Target, a DUF3168 domain-containing protein from Betaproteobacteria: MADPLAWEMALTRAEFLRLLPVAVGDAPFRIDGDGIVSNGGPPPWRIRLEDRPPRAFGPVGIPVLAVTLEVDADGAARDAFIARFLLGYQRAGG

Starting nanobody, numbered sequentially along the chain: QVQLVESGGGLVQAGGSLRLSCTASGRTSSLYLMAWFRQAPGKEREFLATVNWNAGYTYYMDSVKGRFTISRDKGKNTVYLQMDSLKPEDTAVYYCTAIVYDDGIKMYWGQGTQVTVSS

Computed backbone of the complex, before any changes:
Amino acid sequence: MADPLAWEMALTRAEFLRLLPVAVGDAPFRIDGDGIVSNGGPPPWRIRLEDRPPRAFGPVGIPVLAVTLEVDADGAARDAFIARFLLGYQRAGG
Amino acid sequence: QVQLVESGGGLVQAGGSLRLSCTASGRTSSLYLMAWFRQAPGKEREFLATVNWNAGYTYYMDSVKGRFTISRDKGKNTVYLQMDSLKPEDTAVYYCTAIVYDDGIKMYWGQGTQVTVSS
Repeated sequence: MADPLAWEMALTRAEFLRLLPVAVGDAPFRIDGDGIVSNGGPPPWRIRLEDRPPRAFGPVGIPVLAVTLEVDADGAARDAFIARFLLGYQRAGG
Repeated sequence: QVQLVESGGGLVQAGGSLRLSCTASGRTSSLYLMAWFRQAPGKEREFLATVNWNAGYTYYMDSVKGRFTISRDKGKNTVYLQMDSLKPEDTAVYYCTAIVYDDGIKMYWGQGTQVTVSS
């Protein structure tokens, strides 16, 4: 099984979840607490979310959401999923 | 930060060929993937192909498999998209992307290059 990808995103948990269906190509999934699991594939995947303290940016705080993504595929199939997934979160400004 | 410069777009007749290039500059030491997307007028941006930067593995969507070839030259930090047997439905703005993974994951985009295929 390939190693998880982990990074931080500048959005709220609610915003992450709102964009998730498109980011995974309208594949069905279920939410269980901080975990999100695909209902099969292709490919099967799992996400964990962790709200972190907001990052200061002048007089405002920027939300920080830690994301861990596991994709149950190797090689080119995993790479393709990741590229398409990241596209789903590029519509937010910035 | 990574900057991407695409080139090679243009007008071509159906059945013709074009070769797109995209050169990455800046902090490129942690390049993970380079990829090509396209967006036709009134449509959502469409993933086409990706190459794993270090391993060289490639992936193609069925719509372009056999007609398009992605390749890279690591020495020039450049990815290519060779497009053969072009069809009018390939008309779109073509975007290069770079995905970097080191202390997080970042997706960078070029400005796009227009490809127009006439009958």

All structures and effects on binding here were computed, not measured.

## Trial 1: Y101->L

Y101, in the binder's CDR3, lay against target L5 and hydrogen-bonded to the backbone of target A6. With leucine there, predicted binding was far weaker than for the starting design, which remained the incumbent. No reliable pose emerged. Leucine's side chain cannot donate a hydrogen bond, which probably mattered at this target strand.

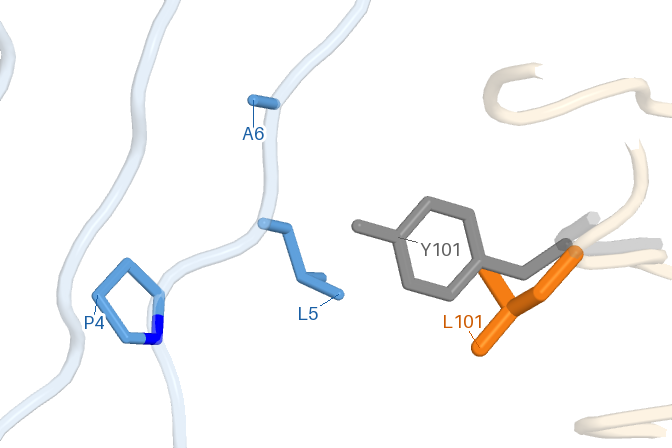
Y101->L near target L5 and A6, with the old side chain gray, the new one orange and target residues blue. These views use one predicted model apiece and draw its polar contacts as dashes; a bond that most other predictions lack is treated as absent in the text.

## Trial 2: L33->Y

Binder L33, in CDR1, rested against D79 in the target's helical region. Tyrosine appeared to impair modelled binding severely and was dropped. The complex could not be placed with confidence; perhaps the site had no room for a ring.

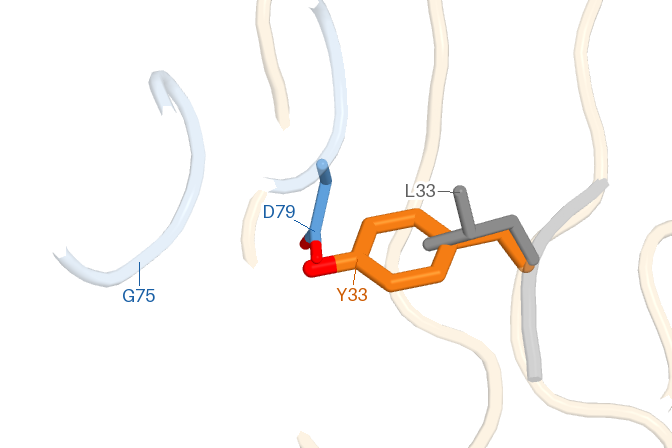
L33->Y near target G75 and D79, overlaid on the earlier pose.

## Trial 3: Y59->N

Binder Y59, in CDR2, covered target A76, A77 and A80. Predicted affinity improved with asparagine, and this became the incumbent. N59 still touched A76 and A80 but no longer A77. The contacts alone did not explain the gain, though a compact amide may have suited this alanine-rich surface better than a large ring.

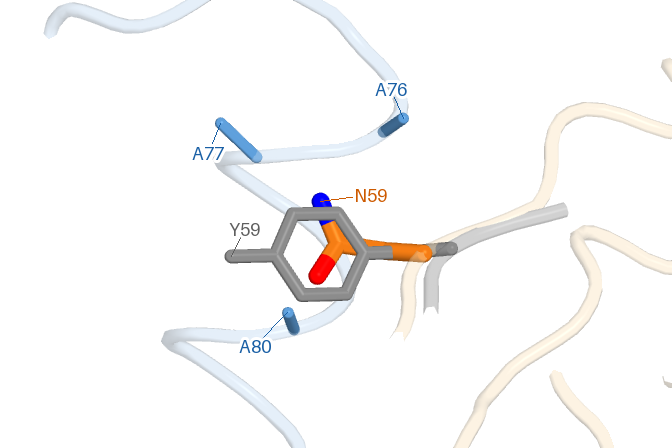
Y59->N beside target A76, A77 and A80.

## Trial 4: T58->V, N59->M, M107->I

In CDR2, T58 grazed target A76 and N59 met A76 and A80; in CDR3, M107 lay on target L86 and Q90. The variant was predicted to bind far more weakly than the incumbent. It gave no dependable pose, and the loss could not be assigned to one change.

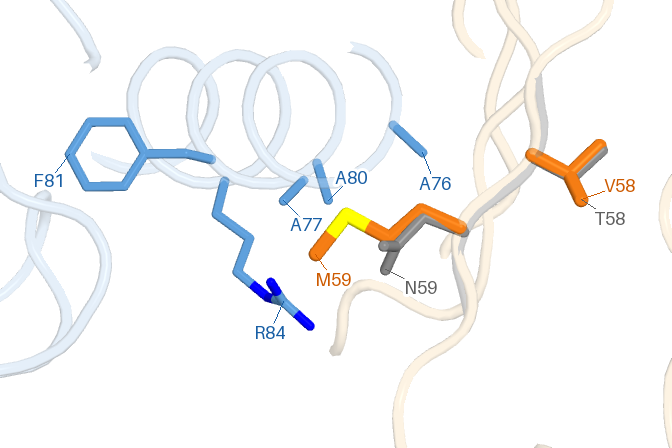
T58->V and N59->M near target A76, A77 and A80, overlaid on the earlier pose.

## Trial 5: N52->D, I99->V, M107->F

Binder N52 hydrogen-bonded to target D79, I99 sat against target A83 and L86, and M107 against L86 and Q90. Together, the changes appeared to weaken modelled binding greatly, leaving the pose uncertain. Replacing a donor amide with a carboxylate beside D79 could have caused repulsion, although the hydrophobic swaps may also have contributed.

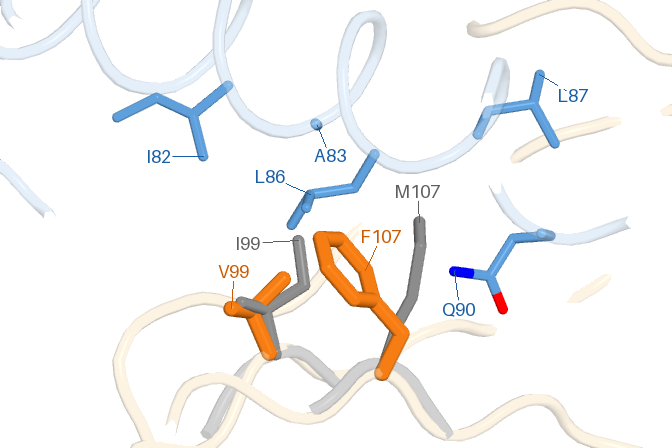
I99->V and M107->F near target A83, L86 and Q90, overlaid on the earlier pose.

## Trial 6: G104->D

G104, in the binder's CDR3, only brushed target W7. Aspartate raised predicted affinity and was carried forward. D104 made just light contact with target W7 and E8, the latter also acidic, so contacts offered little explanation. Replacing flexible glycine might have steadied the loop.

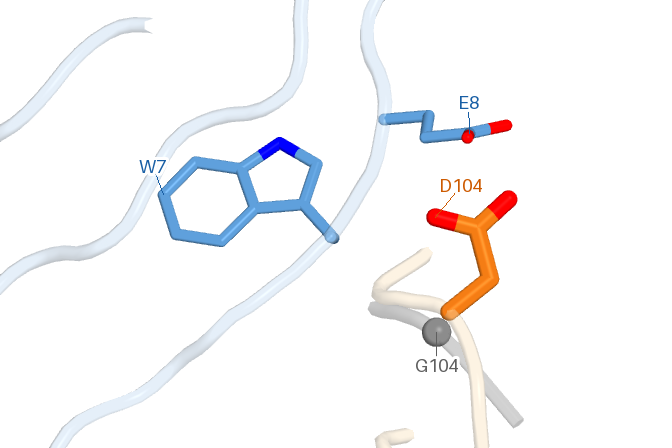
G104->D beside target W7 and E8.

## Trial 7: D103->T

Neighboring binder residue D103 made marginal contact with target A6. The threonine variant was predicted to bind more weakly than the incumbent and was set aside. T103 grazed A6 just as before, leaving the decline unexplained by contacts.

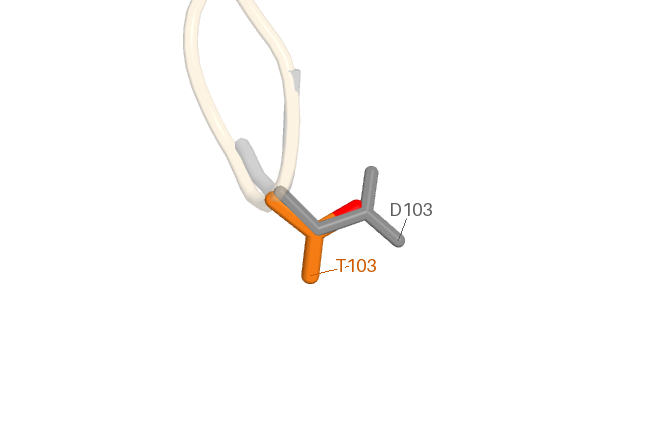
D103->T, with no target residue close enough to draw.

## Trial 8: D104->L, I105->P, M107->P

Within CDR3, D104 skimmed target W7 and E8, I105 nestled against W7 and L86, and M107 met L86 and Q90. The combination appeared to damage computed binding badly, and no trustworthy pose resulted. Proline restricts the backbone and removes its NH, so the pair may have distorted the loop while sacrificing hydrophobic cover of L86.

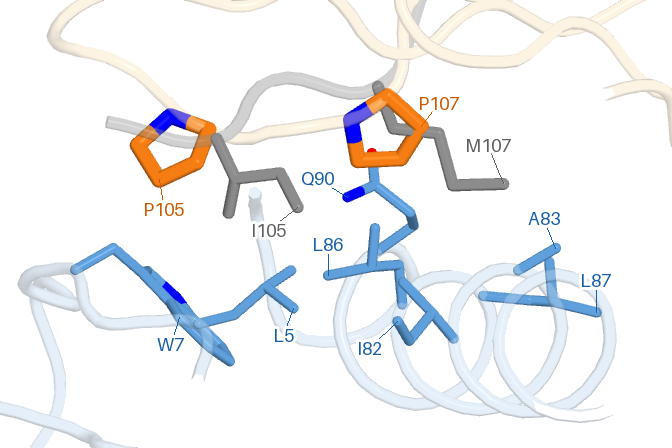
I105->P and M107->P near target W7, L86 and Q90, overlaid on the earlier pose.

## Trial 9: Y32->F, Y57->R, Y101->K

Binder Y32 hydrogen-bonded to target R78 and D79 and leaned on D79 and I82. Binder Y57 touched target A76, while Y101 contacted L5 and the A6 backbone. Predicted affinity improved, and all three changes entered the incumbent.

F32 gave up the hydrogen bonds and sat against hydrophobic target L5 and I82. R57 lay along target G75 and A76, hydrogen-bonded to the G75 backbone and formed a salt bridge with D79, despite the nearby positive charge of R78. K101 preserved both the L5 contact and the A6 hydrogen bond: like tyrosine and unlike leucine, lysine pairs a nonpolar stretch with a donor tip. Binder D103 also gained a backbone-to-backbone hydrogen bond with target E8. Any of these could have helped, as no change was tested alone.

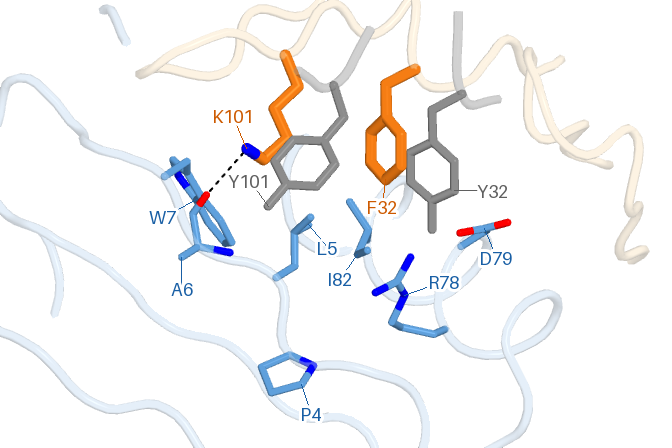
Y32->F and Y101->K near target L5, A6, R78, D79 and I82.

## Trial 10: L33->F, N59->S, D104->N

Binder L33 now touched target I82 as well as D79, N59 met A76 and A80, and D104 brushed W7 and E8. This variant was predicted to bind far more weakly than the incumbent and had no reliable pose. A ring at 33 was a plausible cause given trial 2, but it was not isolated here.

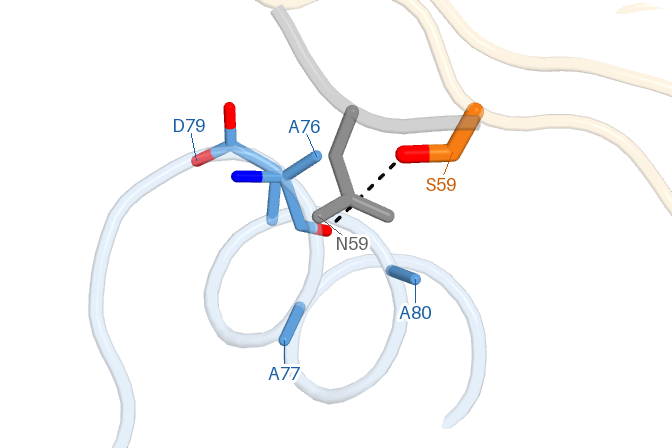
N59->S near target A76, A77, D79 and A80.

## Trial 11: M107->H

Binder M107 lay across target L86 and Q90. Histidine alone appeared to impair modelled binding severely, with no convincing placement of the binder. A rigid, polar ring probably could not follow this surface as flexible, nonpolar methionine did.

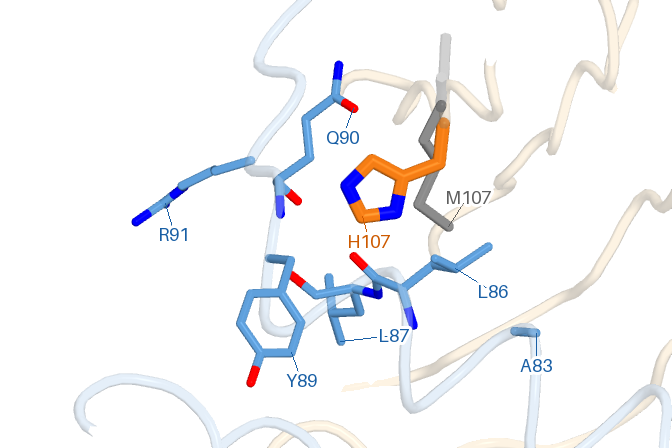
M107->H near target L86, L87 and Q90.

## Trial 12: F32->D, L33->F, D104->S

In CDR1, F32 contacted target L5 and I82, and L33 contacted D79 and I82; CDR3's D104 grazed W7 and E8. Predicted affinity fell far below the incumbent's, and the pose was unresolved. Aspartate at 32 would bring charge to a hydrophobic patch near target D79, though the ring at 33 was also suspect.

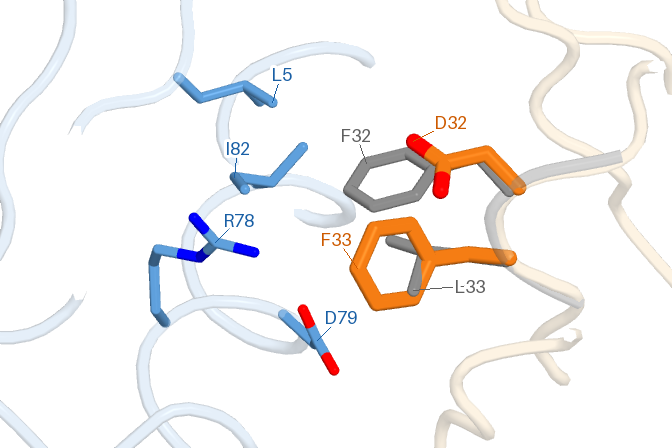
F32->D and L33->F near target L5, D79 and I82, overlaid on the earlier pose.

## Trial 13: T50->D

Binder T50, in CDR2, sat against target D79 and A80. With aspartate, the design was predicted to bind far more weakly, and no dependable complex emerged. The likeliest reason was a negative charge pressed against D79.

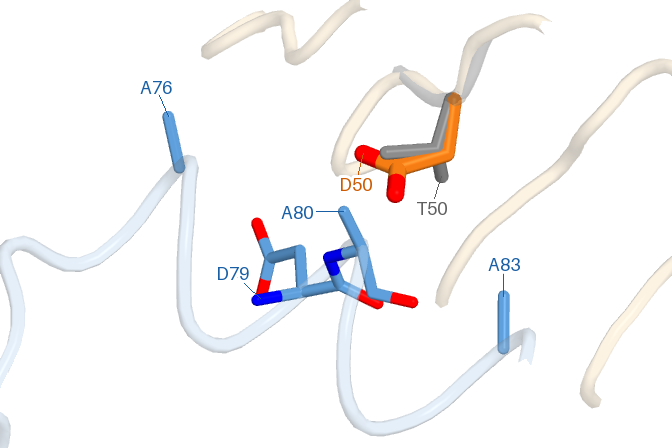
T50->D near target D79 and A80, overlaid on the earlier pose.

## Trial 14: L33->R, R57->K, D103->I

Binder L33 touched target D79 and I82, R57 engaged G75, A76 and D79, and D103 paired its backbone with E8. These changes appeared to reduce computed binding sharply, leaving no clear pose. Lysine retains arginine's charge but not its hydrogen-bonding geometry, and arginine at 33 might have fitted poorly against I82. Neither explanation was tested separately.

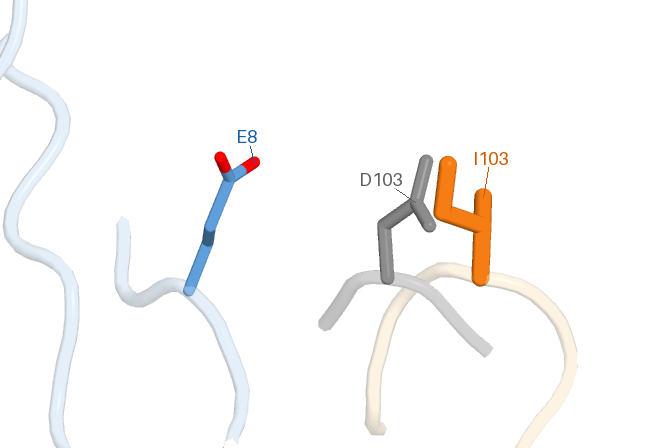
D103->I near target E8, overlaid on the earlier pose.

## Trial 15: F32->N, N52->A, K101->Y

Binder F32 rested on target L5 and I82, N52 hydrogen-bonded to D79, and K101 reached L5 and the A6 backbone. Predicted affinity declined steeply from the incumbent's.

N32 made no consistent target contact, A52 merely grazed D79, and Y101 touched L5 without the A6 hydrogen bond. Elsewhere, binder I105 picked up target L5, but T50 lost A80, R57 moved away from R78, and the backbone bond between D103 and target E8 disappeared. Since tyrosine at 101 had bonded to A6 in earlier designs, the combination probably shifted the binder's seating.

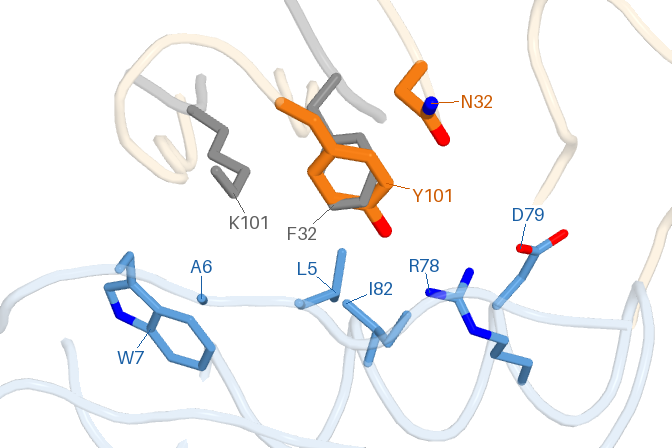
F32->N and K101->Y near target L5, A6, D79 and I82.

## Trial 16: R57->Y, N59->Y, D104->G

These changes restored starting residues where binder R57 engaged target G75, A76 and D79, N59 met A76 and A80, and D104 brushed W7 and E8. The variant was predicted to bind far more weakly than the incumbent.

Y57 only skimmed A76, with no salt bridge, Y59 again covered A76, A77 and A80, and G104 grazed W7. Target L5 gained binder I105 but lost F32, and the hydrogen bonds from K101 and D103 to the target strand vanished. The result agreed with trials 3 and 6 and suggested that the loops depended on one another for positioning.

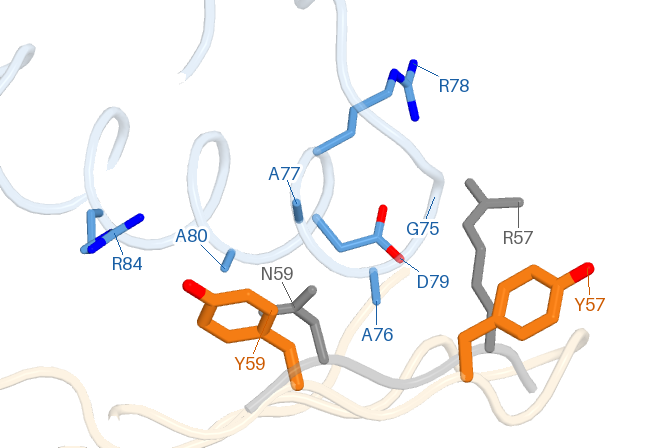
R57->Y and N59->Y near target G75, A76, D79 and A80.

## Trial 17: N59->W, D104->Y, M107->K

Binder N59 contacted target A76 and A80, D104 lightly touched W7 and E8, and M107 covered L86 and Q90. The set appeared to harm modelled binding greatly and gave no credible pose. Bulk at 59 and charge beside target L86 were both plausible causes.

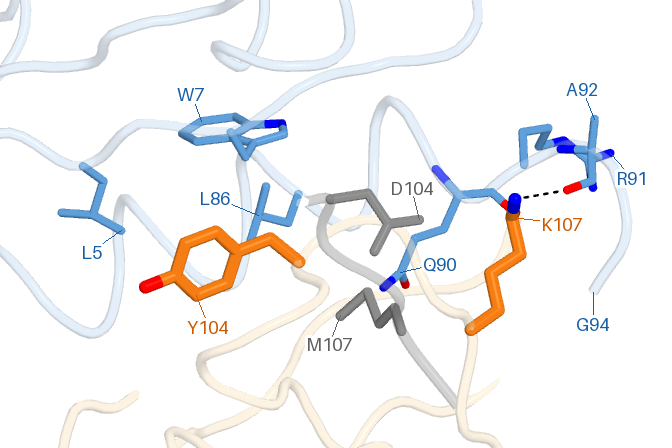
D104->Y and M107->K near target W7, L86 and Q90.

## Trial 18: N52->D, I99->R, D103->H

Binder N52 hydrogen-bonded to target D79, I99 lay against A83 and L86, and D103 bonded to the E8 backbone. Predicted affinity dropped far below the incumbent's, with the pose undetermined. D52 may have repelled D79, and R99 would have put a charge on a nonpolar patch, but their effects could not be separated.

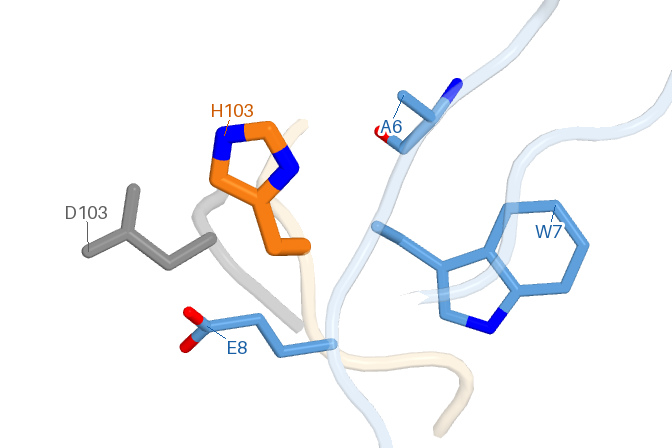
D103->H near target A6, W7 and E8, overlaid on the earlier pose.

## What the target wants

The best design came from trial 9 and carried Y32->F, Y57->R, Y59->N, Y101->K and G104->D. It was predicted to bind far better than the start, with a confidently modelled interface.

Final sequence: QVQLVESGGGLVQAGGSLRLSCTASGRTSSLFLMAWFRQAPGKEREFLATVNWNAGRTNYMDSVKGRFTISRDKGKNTVYLQMDSLKPEDTAVYYCTAIVKDDDIKMYWGQGTQVTVSS

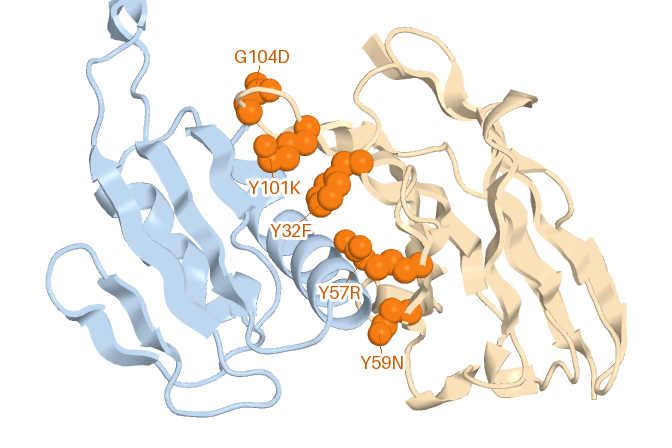
The final complex, with the target pale blue, the binder pale orange and side chains that differ from the start as orange spheres.

Around target D79, the predictions favor a hydrogen-bonding amide at binder position 52, arginine at 57 and small, neutral threonine at 50. Over target A76 and A80, they prefer asparagine to tyrosine at 59.

The target's I82, A83, L86 and L87 call for nonpolar cover, supplied by binder F32, L33, I99, I105 and M107 with framework F37, F47 and W109, whose ring also hydrogen-bonded to target Q90. Those framework residues were never varied. Along the target strand from L5 to E8, the predictions favor a long side chain with a donor tip at binder 101 and aspartates at 103 and 104, though the role of those acidic side chains remained unclear.

The clearest things to avoid, each tested alone, are an acid at 50, tyrosine at 33, leucine at 101 and histidine at 107. Combined changes also argue, less directly, against an acid at 52, polar residues at 32, charge at 99 or 107, and prolines at 105 and 107.